# Nanobody design against a Mucispirillum response regulator

The target is a response regulator from Mucispirillum, possibly a single domain of the full protein. The site combines a helix, the adjacent strand and nearby loops.

Target sequence: MEAKKILVITNDDDVFAKLHFEFDANKYMLQRVSNPLLSVEVLNNNDYYAVVADLSMKEIYMVDMLNNIGFIHTNMPVVLLSSNITADDILLTYEFGFLEILPKDYKKGEVRKLIEEAVVNK

Starting nanobody (VHH): EVQLVESGGGLVQPGGSLRLSCAASDYTVRFRIEGWYRQAPGKGREFVAAIFLSGNTYYADSVKGRFTISRDNSKNTVYLQMNSLRAEDTAVYYCAAKERGPRGESYWGQGTQVTVSS

Predicted structure:
Amino acid sequence: MEAKKILVITNDDDVFAKLHFEFDANKYMLQRVSNPLLSVEVLNNNDYYAVVADLSMKEIYMVDMLNNIGFIHTNMPVVLLSSNITADDILLTYEFGFLEILPKDYKKGEVRKLIEEAVVNK
Amino acid sequence: EVQLVESGGGLVQPGGSLRLSCAASDYTVRFRIEGWYRQAPGKGREFVAAIFLSGNTYYADSVKGRFTISRDNSKNTVYLQMNSLRAEDTAVYYCAAKERGPRGESYWGQGTQVTVSS
């Protein structure tokens, strides 16, 4: 029985813990990557049900990671998180077909609901 | 085929107000992101405001506090209320929308002219 894999790109322990509570461990397996550069390799070699990416890390590799996600995985839902949502962040969401960008203090369950809705409505 | 139609543009004096509307031709299409962009002569297209399916809204720094984006789902229409207009707000305003689902088709309106001049 294969759990649905969720890739979480964050160096924030609270973000990962909140997501872990949000997703039923019997149905989902959350895999964390703290270095955005490693996320490119992981995405190239694995299939994920969805991605949650934390833009608040402000790592120079986030641009490359987002670009790669958009070109390679056009049908994989991606939710973006940020502590300070900018116009550029919104344009990235818009141009690359990501589901949505949310503040890191988003309402509990909102990320899971967005991902599940996107898969059902595909 | 979905078409976005903007309306409400025009000539207004500095300090004035306008309300732009963007209506989608197909009421059954659902959007994840709806927004407004503008392009002044000789400049690139710039972000103005967006509203997401969640109801969250975002604004460019240059319009925060003056512009308000809103949505009426019963009319499948997005609005941009523009207050305290300035000469630098003069531009063609484009409605943009991104369809729900991972494929995410993007649609753009034809644009409506806003001119702020004394």

Numbering is sequential along each chain and follows no antibody scheme. All structures and effects on binding described here are computed predictions, not measurements.

At the start, the nanobody's CDR1, CDR3 and framework cover the target helix bearing Ile90, Thr93 and Tyr94, while CDR2 meets target Glu100 and Ile101 on the strand. Each mutant is made from, and compared with, the best design so far, called the parent.

## 1. K98T

K98T is predicted to impair binding. In CDR3, Lys98 hydrogen-bonds to the backbone of target Tyr94 and lies against Tyr94 and Gly97. The mutant has no reliable pose, possibly because threonine is too short to reach that backbone.

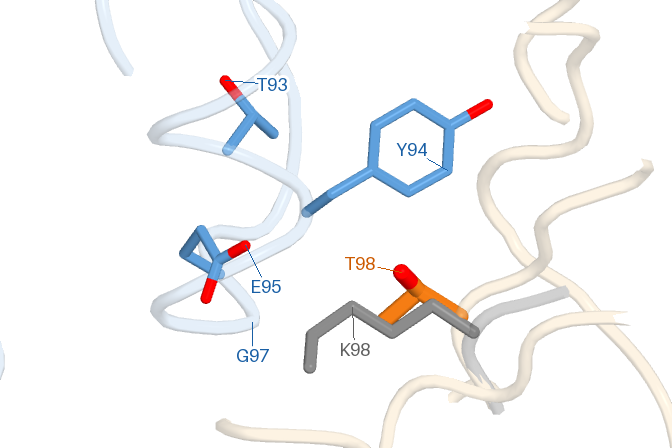
K98T near target Tyr94 and Gly97, with the old side chain gray, the new one orange and target residues blue. These views use one predicted model apiece and draw its polar contacts as dashes; the text follows the consensus of the predictions, so the two can differ.

## 2. G35L + K98R + G101L

The predicted effect of G35L + K98R + G101L is strongly positive, and this mutant becomes the parent. Leu35 in CDR1 packs against target Tyr94, where glycine made no stable contact. Arg98 keeps lysine's packing but bonds to the backbone of target Glu95 instead of Tyr94. Position 101 still has no steady partner. Better burial of the tyrosine may help, though no substitution is isolated.

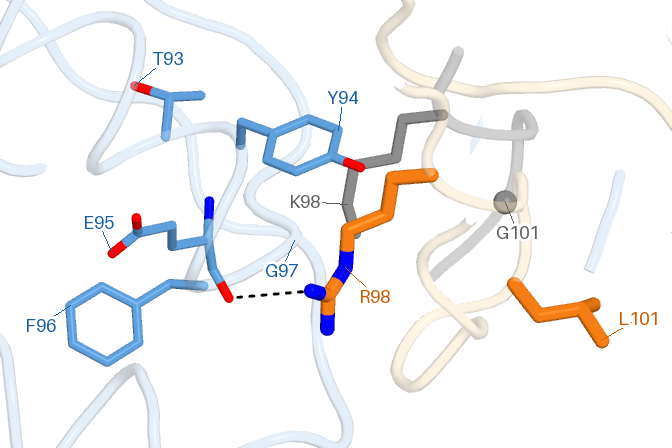
K98R and G101L beside target Tyr94, Glu95 and Gly97.

## 3. F52G + S54G + R100F + P102V

F52G + S54G + R100F + P102V is predicted to impair binding severely. In CDR2, glycine gives up Phe52's packing on target Thr93, Glu100 and Ile101, and Gly54 bonds to Glu100 through its backbone. In CDR3, Phe100 adds target Glu117 and Ala118, and Val102 meets target Asn75. These gains apparently cannot offset the stripped CDR2.

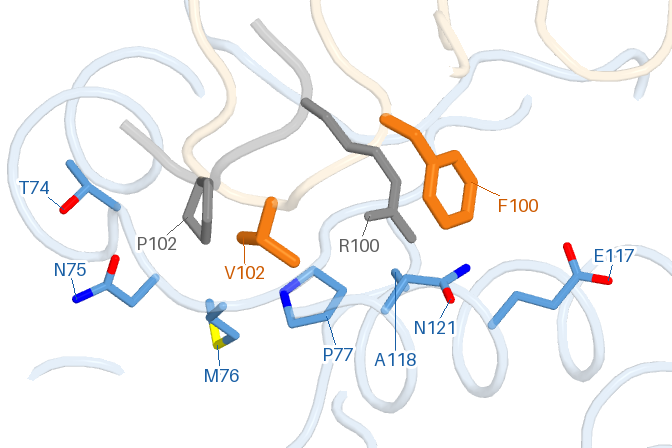
R100F and P102V near target Asn75, Glu117, Ala118 and Asn121.

## 4. F52R + Y58H + A97L + R103A

For F52R + Y58H + A97L + R103A, the predicted effect is strongly negative. The substitutions replace both CDR2 aromatics, including Tyr58 on target Ile85 and Ile90, and alter CDR3 residues bonded to target Tyr94 and Thr74. No dependable pose emerges, so the cause cannot be located.

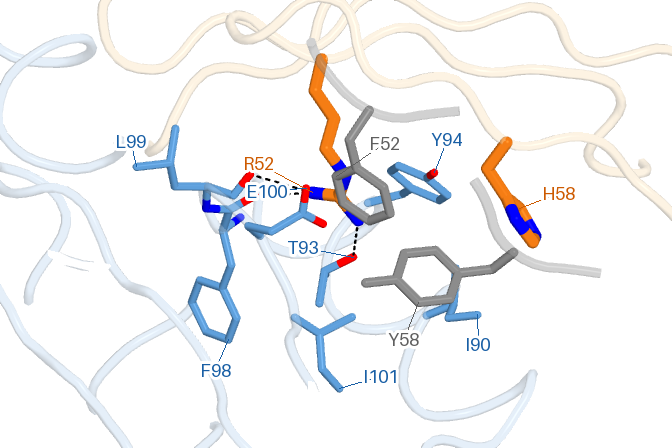
F52R and Y58H near target Ile90, Thr93, Glu100 and Ile101.

## 5. V29I + L35G + R100S + P102V

Predicted binding is much weaker with V29I + L35G + R100S + P102V. Gly35 loses target Tyr94 and Ser100 loses target Asn121, while position 29 remains without a stable contact. Val102 spreads along the target loop from Thr74 to Pro77, but the two shortened side chains probably cost more than this adds.

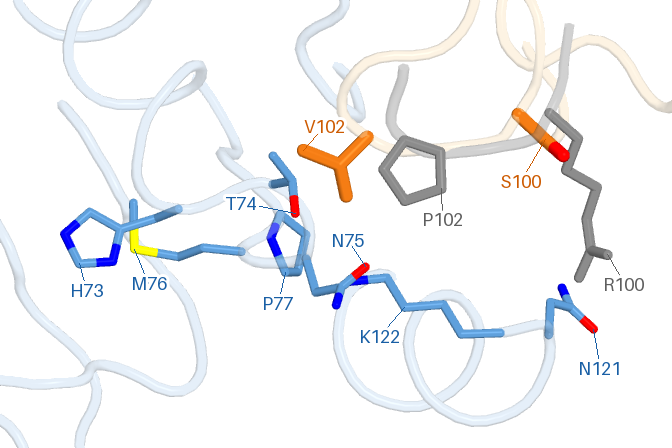
P102V and R100S near target Thr74 to Pro77 and Asn121.

## 6. F52L + S54T + R98D

F52L + S54T + R98D has a large negative predicted effect, and the mutant cannot be placed with confidence. It loses the ring on target Thr93 and changes the serine bonded to target Glu100. Asp98 may also be repelled by target Glu95 and its backbone carbonyl, which arginine complements.

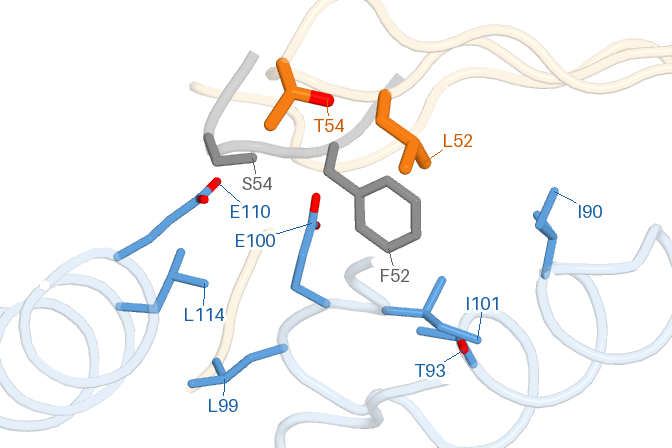
F52L and S54T near target Thr93, Glu100 and Ile101.

## 7. A96W

A96W is predicted to impair binding. Like alanine, the tryptophan at the base of CDR3 touches target Tyr94, but binder Ile33 loses target Thr93 and framework Phe47 loses target Leu91. The bulky ring probably keeps its neighbours from sitting closely on the helix.

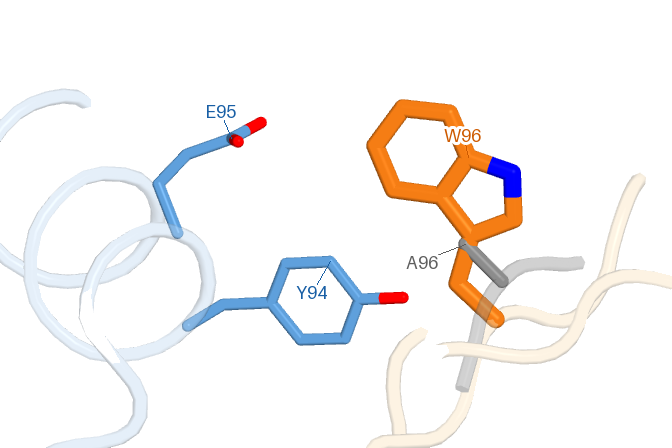
A96W beside target Tyr94 and Glu95.

## 8. I33V + L35V + S54N + Y107F

With I33V + L35V + S54N + Y107F, the predicted effect is strongly negative. Both valines shorten CDR1 side chains that rest on target Tyr94, Asn54 replaces a partner of target Glu100, and position 107 only grazed the target. A looser fit around Tyr94 is plausible, but there is no trustworthy pose to check.

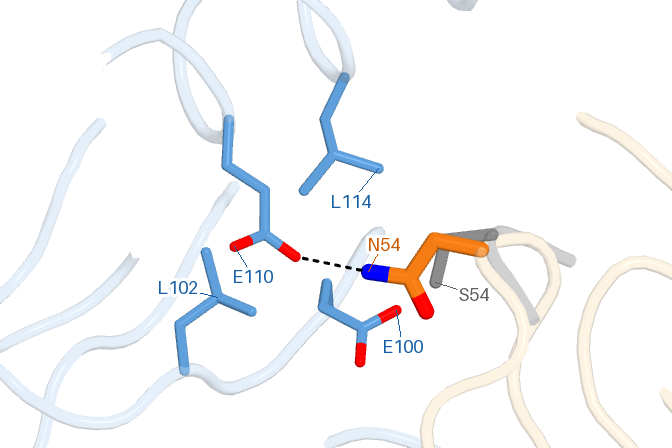
S54N near target Glu100, Glu110 and Leu114.

## 9. R32N + F52Y + P102Q + R103D

R32N + F52Y + P102Q + R103D is predicted to improve binding and is carried forward as the parent. Asn32 adds hydrogen bonds to the backbone of target Phe98 and Leu99, and Tyr52 adds one to target Thr93. Where proline scarcely made contact, Gln102 packs on target His73 and Thr74 and bonds to the backbone of Asn75 and Met76. Asp103 pairs with target Thr74 backbone to backbone. Amides suit exposed main chain, which may explain part of this joint gain.

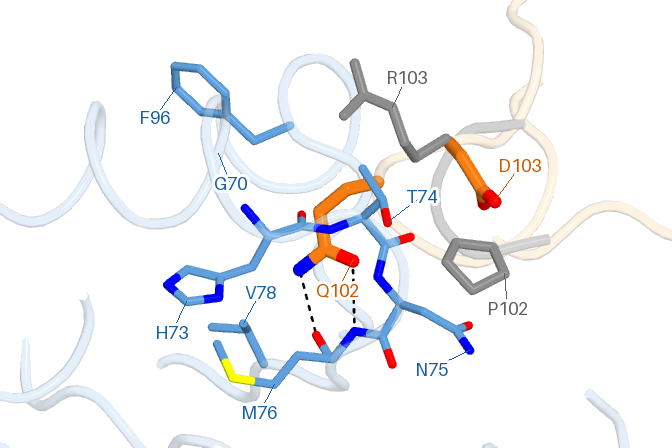
P102Q and R103D along target His73 to Met76.

## 10. L35S + Y52H + R100G

L35S + Y52H + R100G is expected to impair binding greatly. Ser35 no longer reaches target Tyr94, and His52 trades the bond to target Thr93 for one to Glu100. Gly100 abandons arginine's contacts with target Leu99, Glu117 and Ala118, and binder Asn32 loses its backbone partners. The damage is probably shared among these positions.

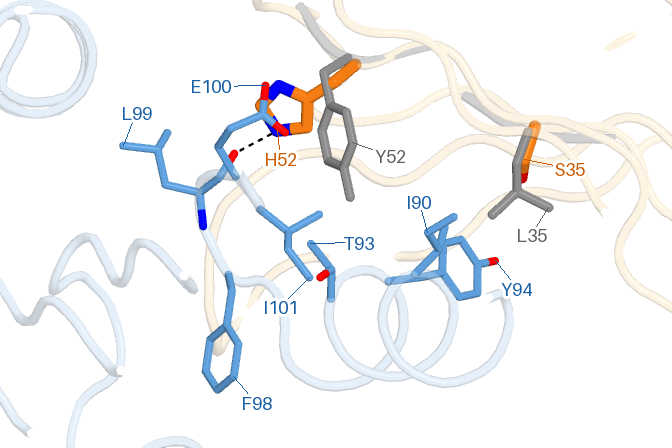
Y52H and L35S near target Thr93, Tyr94 and Glu100.

## 11. R98F

R98F alone has a strongly negative predicted effect. Arg98 bonds to the backbone of target Tyr94 and Glu95 and packs on Tyr94 and Gly97. Phenylalanine retains only the Tyr94 packing, and other CDR3 contacts slip too. The helix end, with its exposed carbonyls, seems poorly suited to a wholly nonpolar ring.

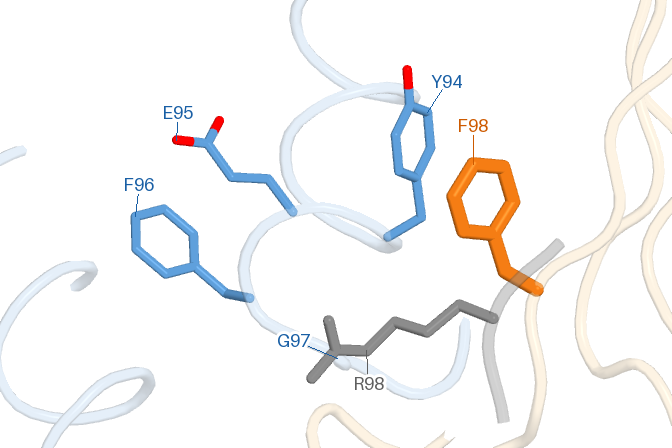
R98F beside target Tyr94, Glu95 and Gly97.

## 12. Q102F

The predicted effect of Q102F is negative. The ring packs on target Thr74 and Val78 but cannot reproduce glutamine's bonds to the backbone of Asn75 and Met76. Binder Leu101 also loses target Asn75 and Pro77, suggesting that the amide helps seat CDR3 on this loop.

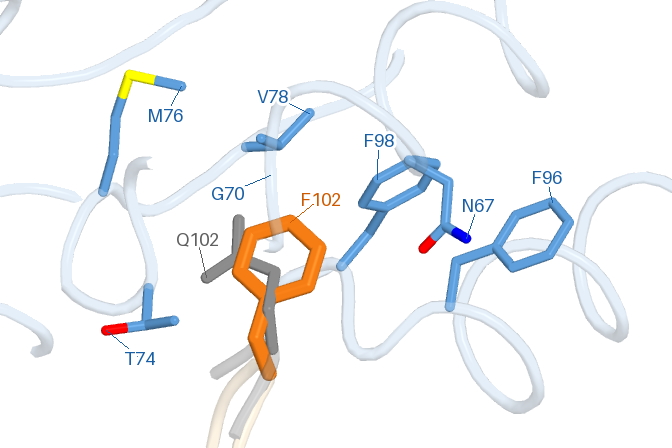
Q102F near target Thr74, Met76 and Val78.

## 13. Y52F + R98H + R100K + L101M

Y52F + R98H + R100K + L101M leaves predicted binding essentially unchanged, so the parent stays. Phe52 exchanges the bond to target Thr93 for packing. His98 still covers target Tyr94 and Gly97, without arginine's hydrogen bonds, and Lys100 makes only light contact. Met101 rests on target Met76 and Pro77, and binder Gln102 gains target Ile69 and Gly70. Gains and losses may cancel.

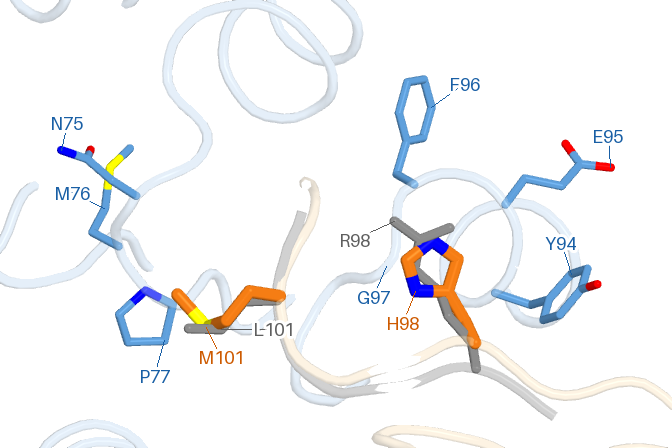
L101M and R98H near target Met76, Pro77, Tyr94 and Gly97.

## 14. A96N + R98K + S106P

A96N + R98K + S106P is predicted to impair binding sharply. Asn96 adds a bond to target Tyr94, Lys98 keeps both backbone bonds but loses target Gly97, and Pro106, like serine, only brushes Tyr94. These changes hardly explain the drop. Lost bonds from binder Arg100 and Asp103 hint that CDR3 is disturbed.

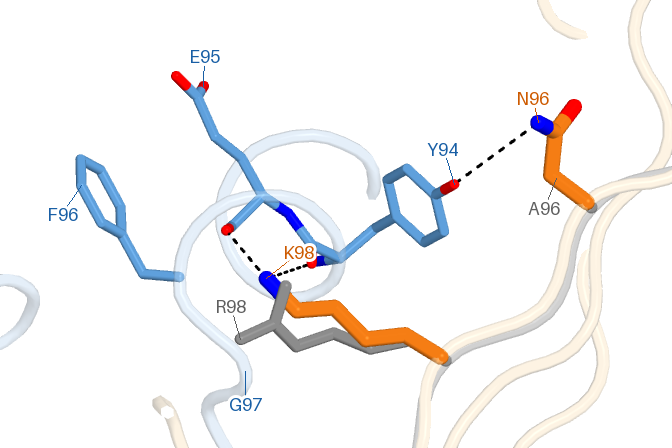
R98K and A96N beside target Tyr94 to Gly97.

## 15. A50M + A97S + R100Y + S106Y

The predicted effect of A50M + A97S + R100Y + S106Y is strongly negative. Met50, Ser97 and Tyr106 all engage target Tyr94 more than their predecessors did, and Tyr100 swaps the backbone bond to target Glu117 for bonds to Ala118 and Lys122. However, binder Ala96 loses Tyr94, and Asn32 loses its bond to target Leu99. Crowding may outweigh the added contacts.

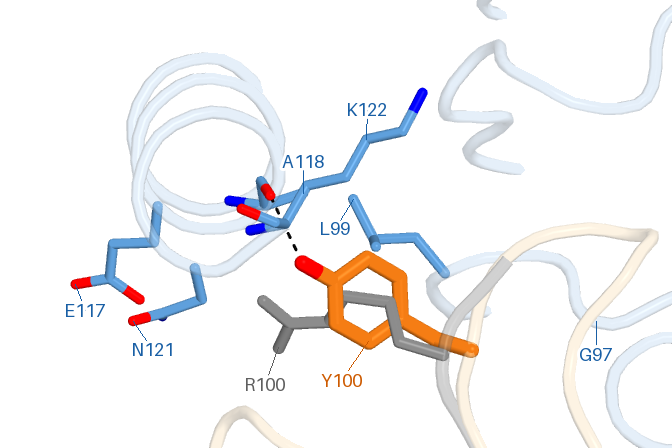
R100Y near target Leu99, Glu117, Ala118 and Lys122.

## 16. Y52R

Y52R is predicted to impair binding markedly. Arginine keeps the bond to target Thr93, adds bonds to the backbone of Phe98 and Leu99, and forms a salt bridge with Glu100. Meanwhile, binder Arg100 loses target Leu99 and Glu117. The contacts do not readily explain the result, although burying a flexible, charged group in place of a ring may be costly.

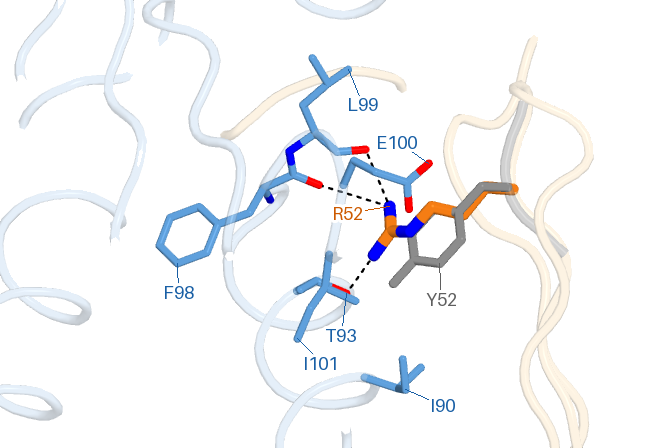
Y52R among target Thr93, Phe98, Leu99 and Glu100.

## 17. L53R

L53R has a positive predicted effect, making this mutant the parent. Leu53 in CDR2 had no stable contact, and arginine only skims target Glu117, Asn121 and Lys122. Binder Arg100 now forms a salt bridge with Glu117, replacing a backbone bond, and packs on Lys122. The benefit may be indirect, or come from extra positive charge near the glutamate.

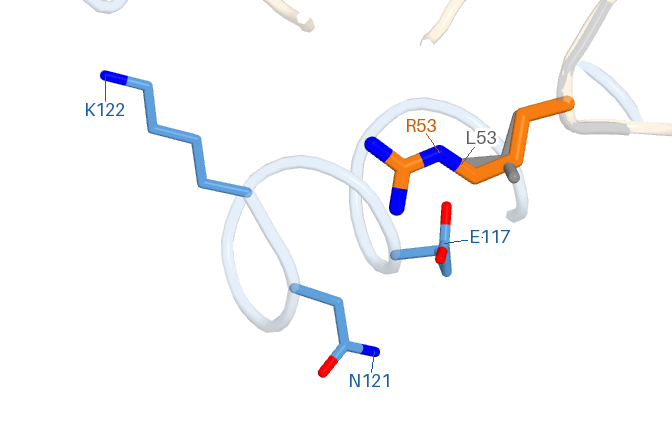
L53R near target Glu117, Asn121 and Lys122.

## 18. N32L + Y52K + D103P

N32L + Y52K + D103P is predicted to impair binding heavily. Leu32 loses asparagine's bonds to the target backbone, while Lys52 keeps target Thr93 but loses Ile101. Pro103 gains packing on target Phe71 and Phe96 but forfeits the backbone bond to Thr74 and a salt bridge with Lys122. The pose shifts, suggesting that the lost contacts help position the nanobody.

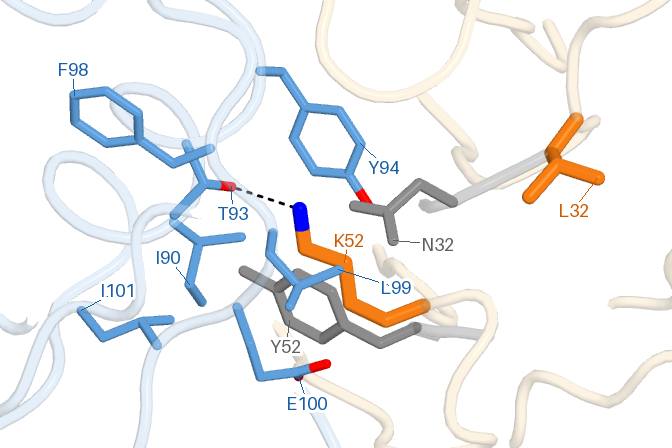
Y52K and N32L near target Thr93, Phe98, Leu99 and Glu100.

## 19. I33S + R98K + R100K + D103G

For I33S + R98K + R100K + D103G, the predicted effect is strongly negative. Ser33 still touches target Tyr94, but Lys98 loses its bond to that residue's backbone. Lys100 makes no lasting contact and Gly103 very little, so the salt bridges to target Glu117 and Lys122 both disappear. Keeping the charges at 98 and 100 is apparently not enough in this combination.

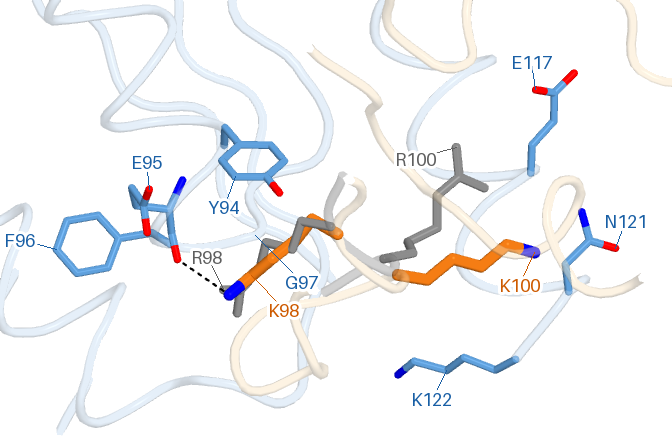
R98K and R100K near target Tyr94, Glu95, Glu117 and Lys122.

## What the predictions favor

The best design is mutant 17, which carries R32N + G35L + F52Y + L53R + K98R + G101L + P102Q + R103D. It has a confidently modelled interface and is predicted to bind far better than the start.

Final sequence: EVQLVESGGGLVQPGGSLRLSCAASDYTVRFNIELWYRQAPGKGREFVAAIYRSGNTYYADSVKGRFTISRDNSKNTVYLQMNSLRAEDTAVYYCAARERLQDGESYWGQGTQVTVSS

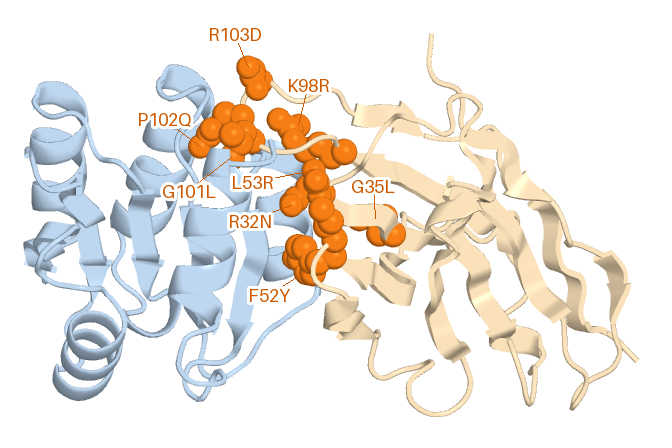
The final complex, with the target pale blue, the binder pale orange and side chains that differ from the start as orange spheres.

The predictions favor a close hydrophobic fit around target Tyr94, supplied by binder Ile33, Leu35 and a small Ala96, with Phe47 and Tyr58 covering target Ile90. Binder position 52 does best with tyrosine or phenylalanine, while Ser54 and Asn56 offer hydrogen bonds to target Glu100.

Exposed target backbone favors polar partners: binder Arg98 at the helix end, Gln102 and Asp103 along the Thr74 loop, and Asn32 at target Phe98 and Leu99. Near the target's C-terminus, the favored design pairs binder Arg100 with Glu117 and Asp103 with Lys122, and places Arg53 nearby.

Single substitutions argue against tryptophan at binder position 96, threonine or phenylalanine at 98, phenylalanine at 102 and arginine at 52. Shrinking 35 or 100 also looks unfavorable, though that evidence comes only from combinations. Extra contacts do not ensure better predicted binding, particularly when existing ones are displaced.